# Mutating a minibinder against an NAD(P)-binding protein

The target is an NAD(P)-binding protein from Leotiomyceta, or possibly one domain of it.

Target sequence: MSFVVFISGIGRGFAEAYLSRPNHTVIGSIRETAASTPAVAELRSFTPANGSKLMLVTIESKSPTDAANALKEVADSGIDHLDLVIANAGGTPVPTTPFESVEAHEMIREYQVNAVGPLMLFQACRPLLQKSQSPKWISISTGGGSITLMGTIRSWDGAAYAAAKAALNWITRAIHFTNEGLTAIAINPGLVGTDIGNWIAKEWKIPPTYTIEESVTGMMKVIDGATREESSGKFFRMNGEELPW

Starting binder: MKLTKEQIKINLNILIHAIINGEWDLDDEVLDSYIEFVEENIKSDDFSEEKKEALRKLLKKLKEMRA

All structures and effects on binding described here are computed predictions, not laboratory measurements.

## Helix 1 and the loop that follows

Step 1, Glu6Leu/Trp24Ile/Asp27Glu, ranks about level with the starting design, which remains the running best. The binder's Trp24 lies against target Ile10, Gly11, Arg12, Ala39 and Val40. The smaller isoleucine gives up Ile10, Val40 and a hydrogen bond to the Ala39 backbone. Binder Leu6 now rests on target Arg154 and Trp204, while binder Glu27 keeps the aspartate's links to target Ser61 and Arg109. Gains and losses may offset each other.

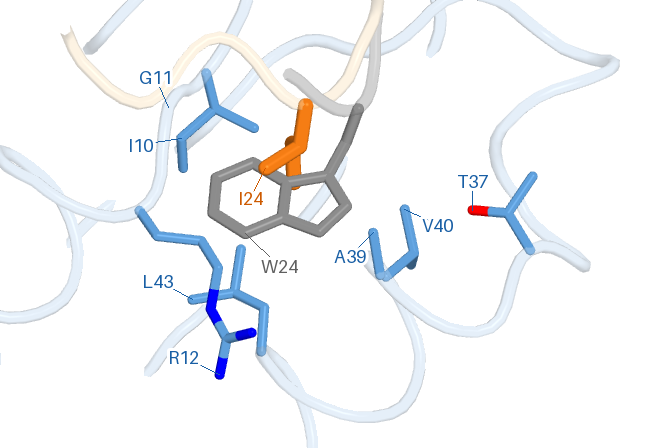
Trp24Ile, with the old side chain in gray, the new one in orange, and target residues including Ile10, Arg12 and Ala39 in blue. The close-ups each come from a single predicted structure, whose polar contacts are dashed; only those that persist from model to model count as bonds in the text.

In step 2, Lys9Phe/Asn13Leu/Ile16Glu leaves the ranking essentially unchanged and is not kept. Binder position 9 trades target Ile206 for Trp199, Glu203 and Trp204, and position 13 trades target Leu191 for Trp204. Binder Glu16 hydrogen-bonds to target Thr194, where isoleucine made little contact. Against these gains, binder Leu12 comes away from target Ile200.

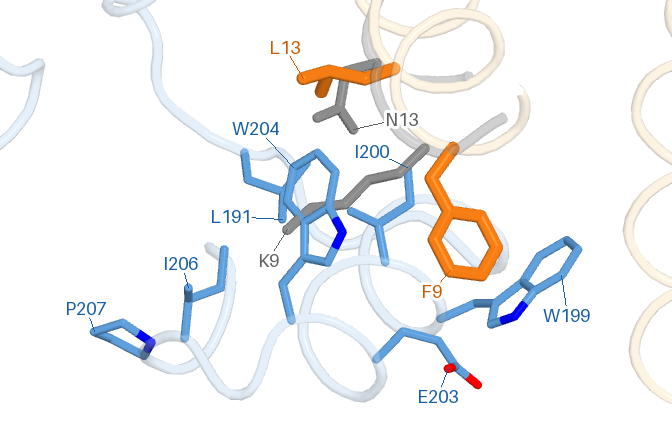
Lys9Phe and Asn13Leu near target Leu191, Trp199, Trp204 and Ile206.

Step 3, Lys9Phe/Ile20Asn/Lys51Leu, ranks higher and becomes the running best. Binder Phe9 keeps lysine's contact with target Ile206 and adds Ile200 and Trp204. On binder helix 3, Leu51 meets target Trp199 in place of Glu203. Binder Asn20 retains target Ile212 but lets go of Val192. Hydrophobic side chains plausibly suit this nonpolar face of the target's helix better than lysines do. However, Phe9 also appears in step 2 without a gain, so the credit belongs to the combination.

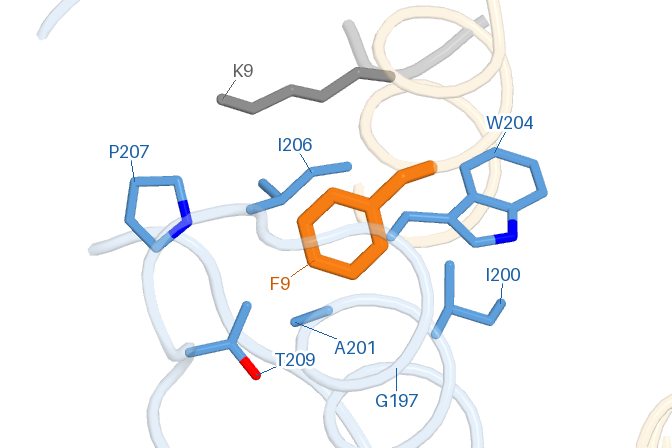
Lys9Phe beside target Ile200, Trp204 and Ile206.

With Asn13Leu/Gly22Thr/Phe47Ile, step 4 ranks about the same as the new running best and is set aside. Binder Thr22 leans on target Asn88, which glycine only grazed, while binder Asn20 loses target Ile212. Binder position 13 stays at the margin of the interface, and position 47 has no lasting contact before or after, which may explain why so little changes.

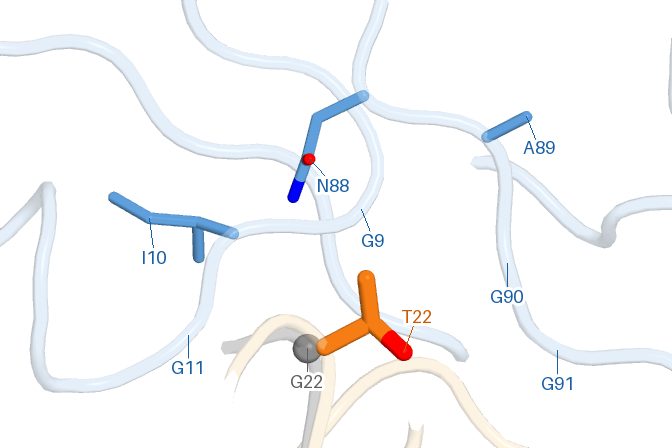
Gly22Thr with target Gly9 to Gly11 and Asn88 to Gly91.

## Helix 2 and the target surface around Trp199

Step 5, Glu29Gln/Ser33Asp/Leu51Phe, ranks far lower and is discarded. The binder can no longer be placed reliably, so only the old contacts offer clues. In the running best, binder Glu29 forms a salt bridge with target Lys62, Ser33 hydrogen-bonds to the backbone of target Val94, and Leu51 touches target Trp199. Removing the bridging charge, adding a charge beside the backbone or enlarging the leucine could each contribute.

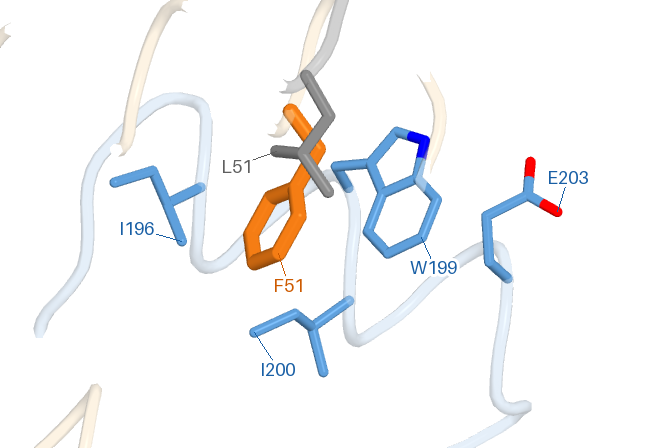
Leu51Phe with target Ile196, Trp199, Ile200 and Glu203.

Phe9Glu/Asn13Asp/Asp27Tyr, in step 6, ranks lower than the running best. Binder Glu9 merely brushes target Ile206 and abandons the ring's contacts with Ile200 and Trp204. Binder Asp13 settles against target Leu191, and Tyr27 leaves target Arg31 to hydrogen-bond with Glu60 and the Ser61 backbone. Replacing an aromatic ring with a carboxylate at a hydrophobic patch is a likely cost, although it is not tested alone.

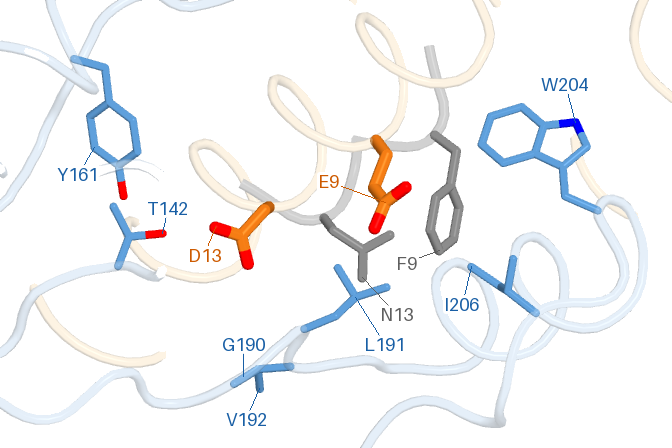
Phe9Glu and Asn13Asp near target Leu191, Trp204 and Ile206.

Step 7 introduces Phe9Trp/Asn11Thr/Tyr34Ile and ranks much lower, with no dependable model of the complex. In the running best, binder Asn11 and Tyr34 both lie against target Val94 and hydrogen-bond to the backbone of its loop, at Thr96 and Thr92 respectively. Shorter, branched replacements may be unable to make those bonds, and tryptophan may be too bulky for the place that binder Phe9 fills.

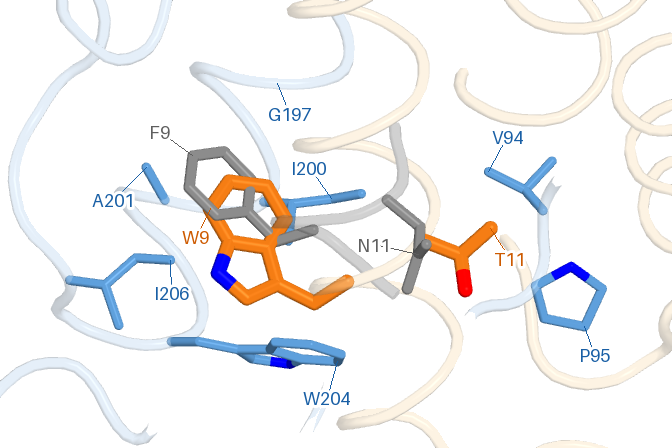
Phe9Trp and Asn11Thr with target Val94, Pro95, Ile200 and Trp204.

For step 8, Asn20Pro/Glu29Asp/Phe37Ser, the design ranks far lower. Binder Phe37 covers target Val94 and Pro95, whereas serine hardly reaches Val94. The other sites stay engaged: binder Pro20 contacts target Val192 and Ile212, and Asp29 pairs with target Lys62 and Arg109. The lost ring is one possible cause, and strain from proline in helix 1 is another.

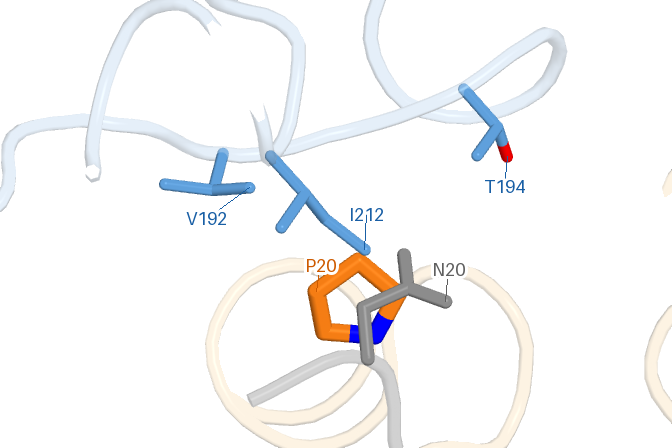
Asn20Pro beside target Val192, Thr194 and Ile212.

## The binder's first loop and the target's Thr92 loop

Step 9, Leu12Tyr/Asp25Leu/Phe37Val, ranks much lower. Binder Tyr12 adds target Ile196 to its contact with Ile200, Leu25 moves from target Gly9 to Ile30, and Val37 still touches target Val94 and Pro95. These modest changes in contact do not explain so large a drop.

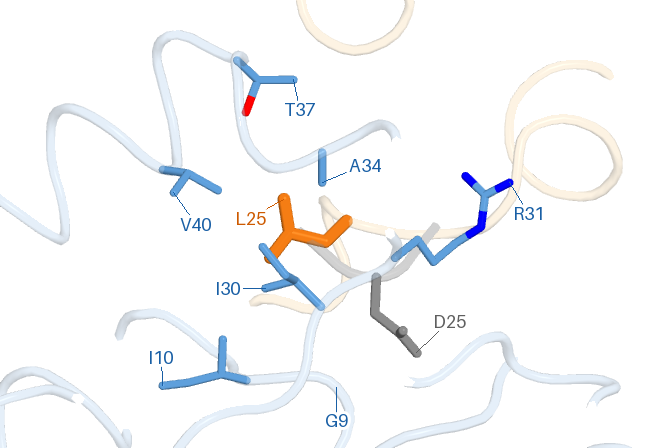
Asp25Leu among target Gly9, Ile30 and Arg31.

His17Ser/Gly22Glu/Trp24Ser, in step 10, ranks on a par with the running best and is not carried forward. Binder Ser24 gives up tryptophan's broad packing but hydrogen-bonds to the target backbone at Ile10 and Arg31. Binder Glu22 adds a bond to the backbone of target Gly91, while Ser17 loses target Pro189. The new polar contacts may compensate for the missing rings.

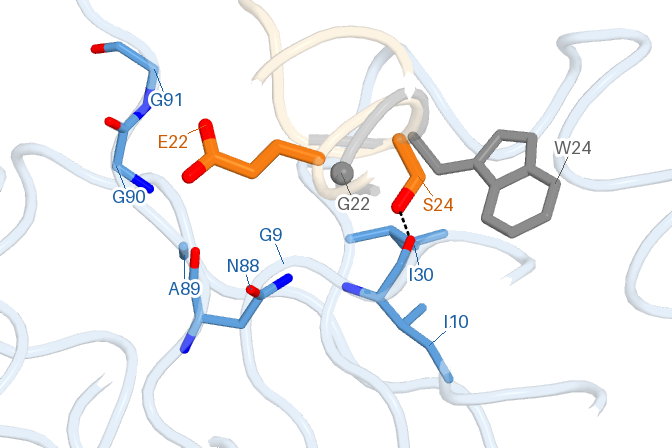
Trp24Ser and Gly22Glu near target Ile10, Ile30 and Gly91.

Step 11 makes Ile16Val/Tyr34Phe/Ser48Ala and ranks far lower. Lacking the hydroxyl, binder Phe34 loses the hydrogen bond to the backbone of target Thr92, along with the contact to Pro93, and keeps only Val94. Binder Val16 sits against target Thr194, and Ala48 loses only a glancing touch on target Trp199. The missing hydroxyl is the most plausible cause, though the other mutations cannot be excluded.

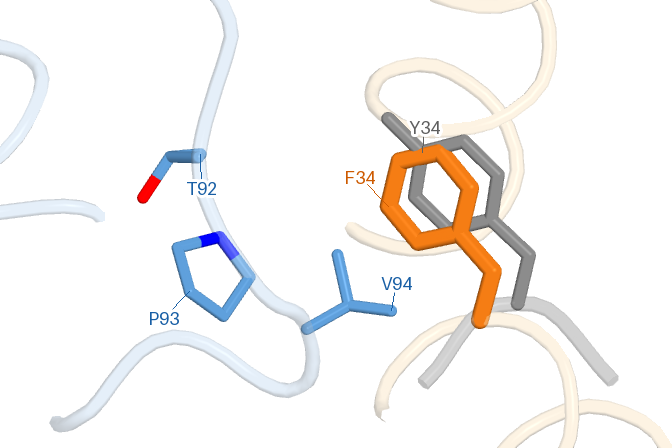
Tyr34Phe beside target Thr92, Pro93 and Val94.

In step 12, Glu6Asp/Tyr34Leu/Phe37Tyr ranks much lower, and the binder's position on the target becomes uncertain. Binder Glu6 had little contact to lose. Leu34 cannot reproduce tyrosine's side-chain bond to target Thr92, and Tyr37 adds a hydroxyl to a ring that lay on nonpolar target Val94 and Pro95. Either change might unsettle helix 2 on this loop.

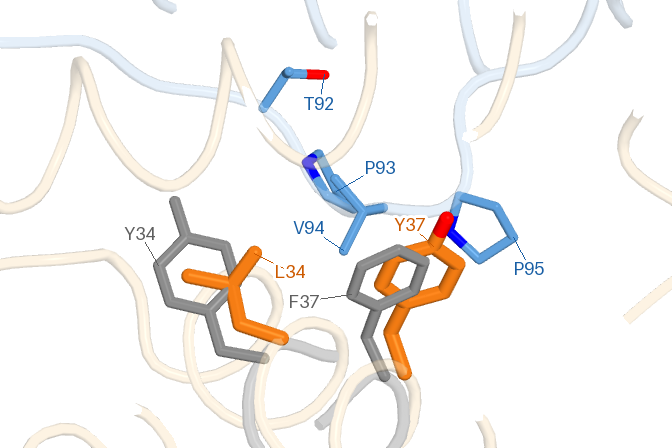
Tyr34Leu and Phe37Tyr with target Thr92 to Pro95.

With His17Tyr/Asp25Tyr/Phe37Met, step 13 ranks far lower. Binder Tyr17 gains a hydrogen bond to target Asn88 and contact with Ile140, but Tyr25 leaves target Gly9 and only skims the surface. Binder Met37 retains target Pro95 and loses Val94, as binder Asn11 and Ile14 also come off that valine. The looser fit there may outweigh the gains.

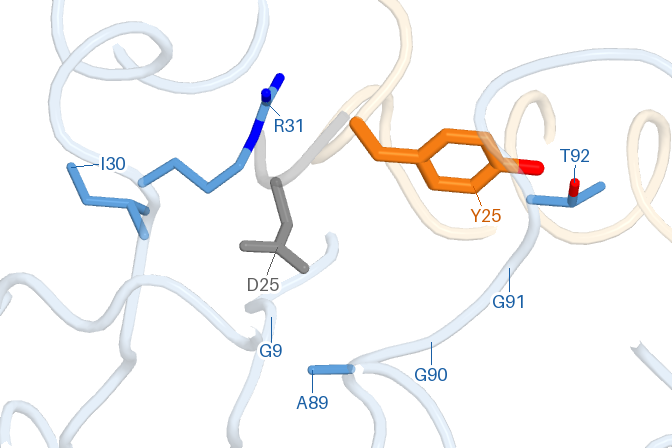
Asp25Tyr near target Gly9, Arg31 and Gly90 to Thr92.

Step 14, Glu29Asp/Ser33Leu/Glu50Arg, ranks much lower, and the binder shifts on the target. Binder Asp29 loses the salt bridge to target Lys62, while Arg50 stays on target Trp199. Binder Leu33 meets target Pro95 instead of Pro93 and cannot make serine's bond to the Val94 backbone. Since Asp29 does form salt bridges in step 8, the bulky leucine may be what displaces the helix here.

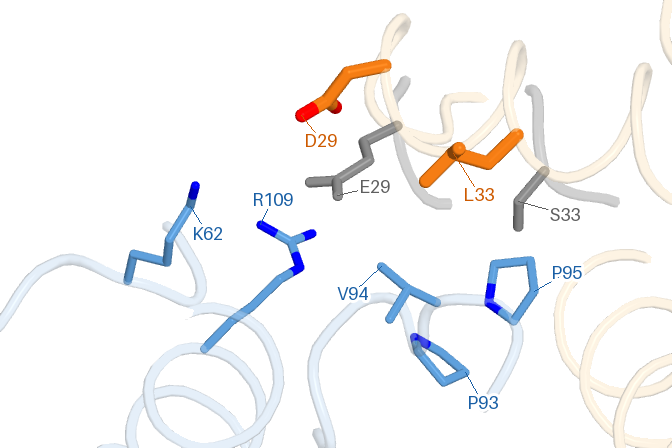
Ser33Leu and Glu29Asp with target Lys62, Pro93 to Pro95 and Arg109.

## The end of helix 1 and the target's Thr194 loop

Step 15, Ile16Glu/Ala18Asn/Asn21Met, ranks far higher and replaces the step 3 design as the running best. Where binder Ile16 scarcely met target Thr194, Glu16 hydrogen-bonds to that side chain and to the backbone from Thr194 through Gly197. A target helix begins here, and its exposed amide groups are natural partners for a carboxylate.

Binder Met21 exchanges a backbone bond with target Gly11 for one with Asn88 and rests on Pro189. Binder Asn18 makes only faint contact, while His17 gains a bond to the backbone of target Gly190. Capping the helix probably helps, but Glu16 also appears in step 2, without these backbone bonds or any gain. Its value therefore seems to depend on the surrounding residues.

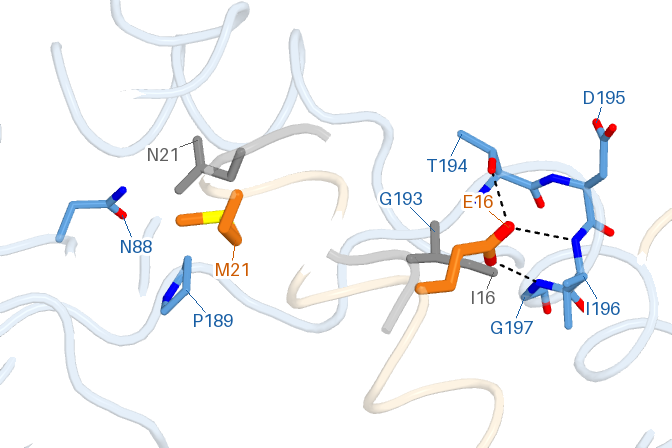
Asn21Met and Ile16Glu with target Asn88, Pro189 and Gly193 to Gly197.

## The whole interface

The overall best design combines steps 3 and 15, carrying Lys9Phe/Ile16Glu/Ala18Asn/Ile20Asn/Asn21Met/Lys51Leu. It ranks far higher than the start, and its interface is predicted with confidence.

Final binder: MKLTKEQIFINLNILEHNINMGEWDLDDEVLDSYIEFVEENIKSDDFSEELKEALRKLLKKLKEMRA

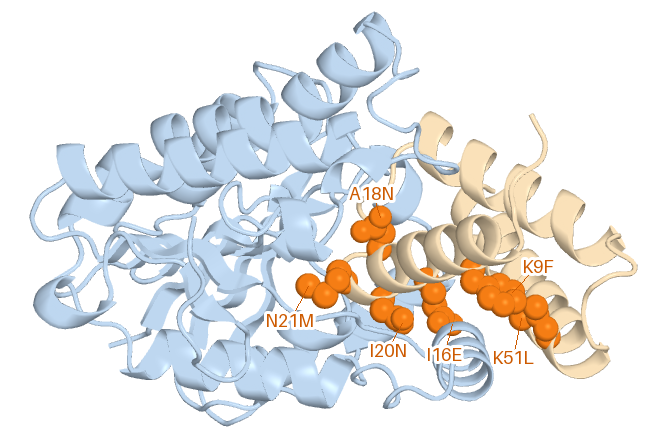
The final complex, with the target in pale blue, the binder in pale orange and the side chains that differ from the start as orange spheres.

The predictions favor a binder that engages both the tip and the side of the target helix beginning at Asp195. At the tip, they favor a carboxylate at binder position 16, accompanied by His17 and Met21 against the preceding target loop. Along the side, they favor hydrophobic residues such as binder Phe9 and Leu51 over target Trp199, Ile200 and Trp204. These gains come from grouped mutations, so no single residue earns the credit.

The target loop from Thr92 to Thr96 appears to need backbone hydrogen bonds from binder Asn11, a small Ser33 and the hydroxyl of Tyr34, with Phe37 covering target Val94 and Pro95. Nearby, binder Glu29 complements target Lys62 and Arg109. Every design that alters one of these binder residues ranks far lower, even when the substitution is conservative, though always alongside other mutations.

The predictions thus favor leaving that group intact and, more tentatively, avoiding an acid at binder position 9, proline in helix 1 and bulky replacements for binder Asp25. Binder Trp24, despite its broad contacts, can be replaced in the combinations tried with little change in rank, so extensive contact alone does not show that a residue is essential.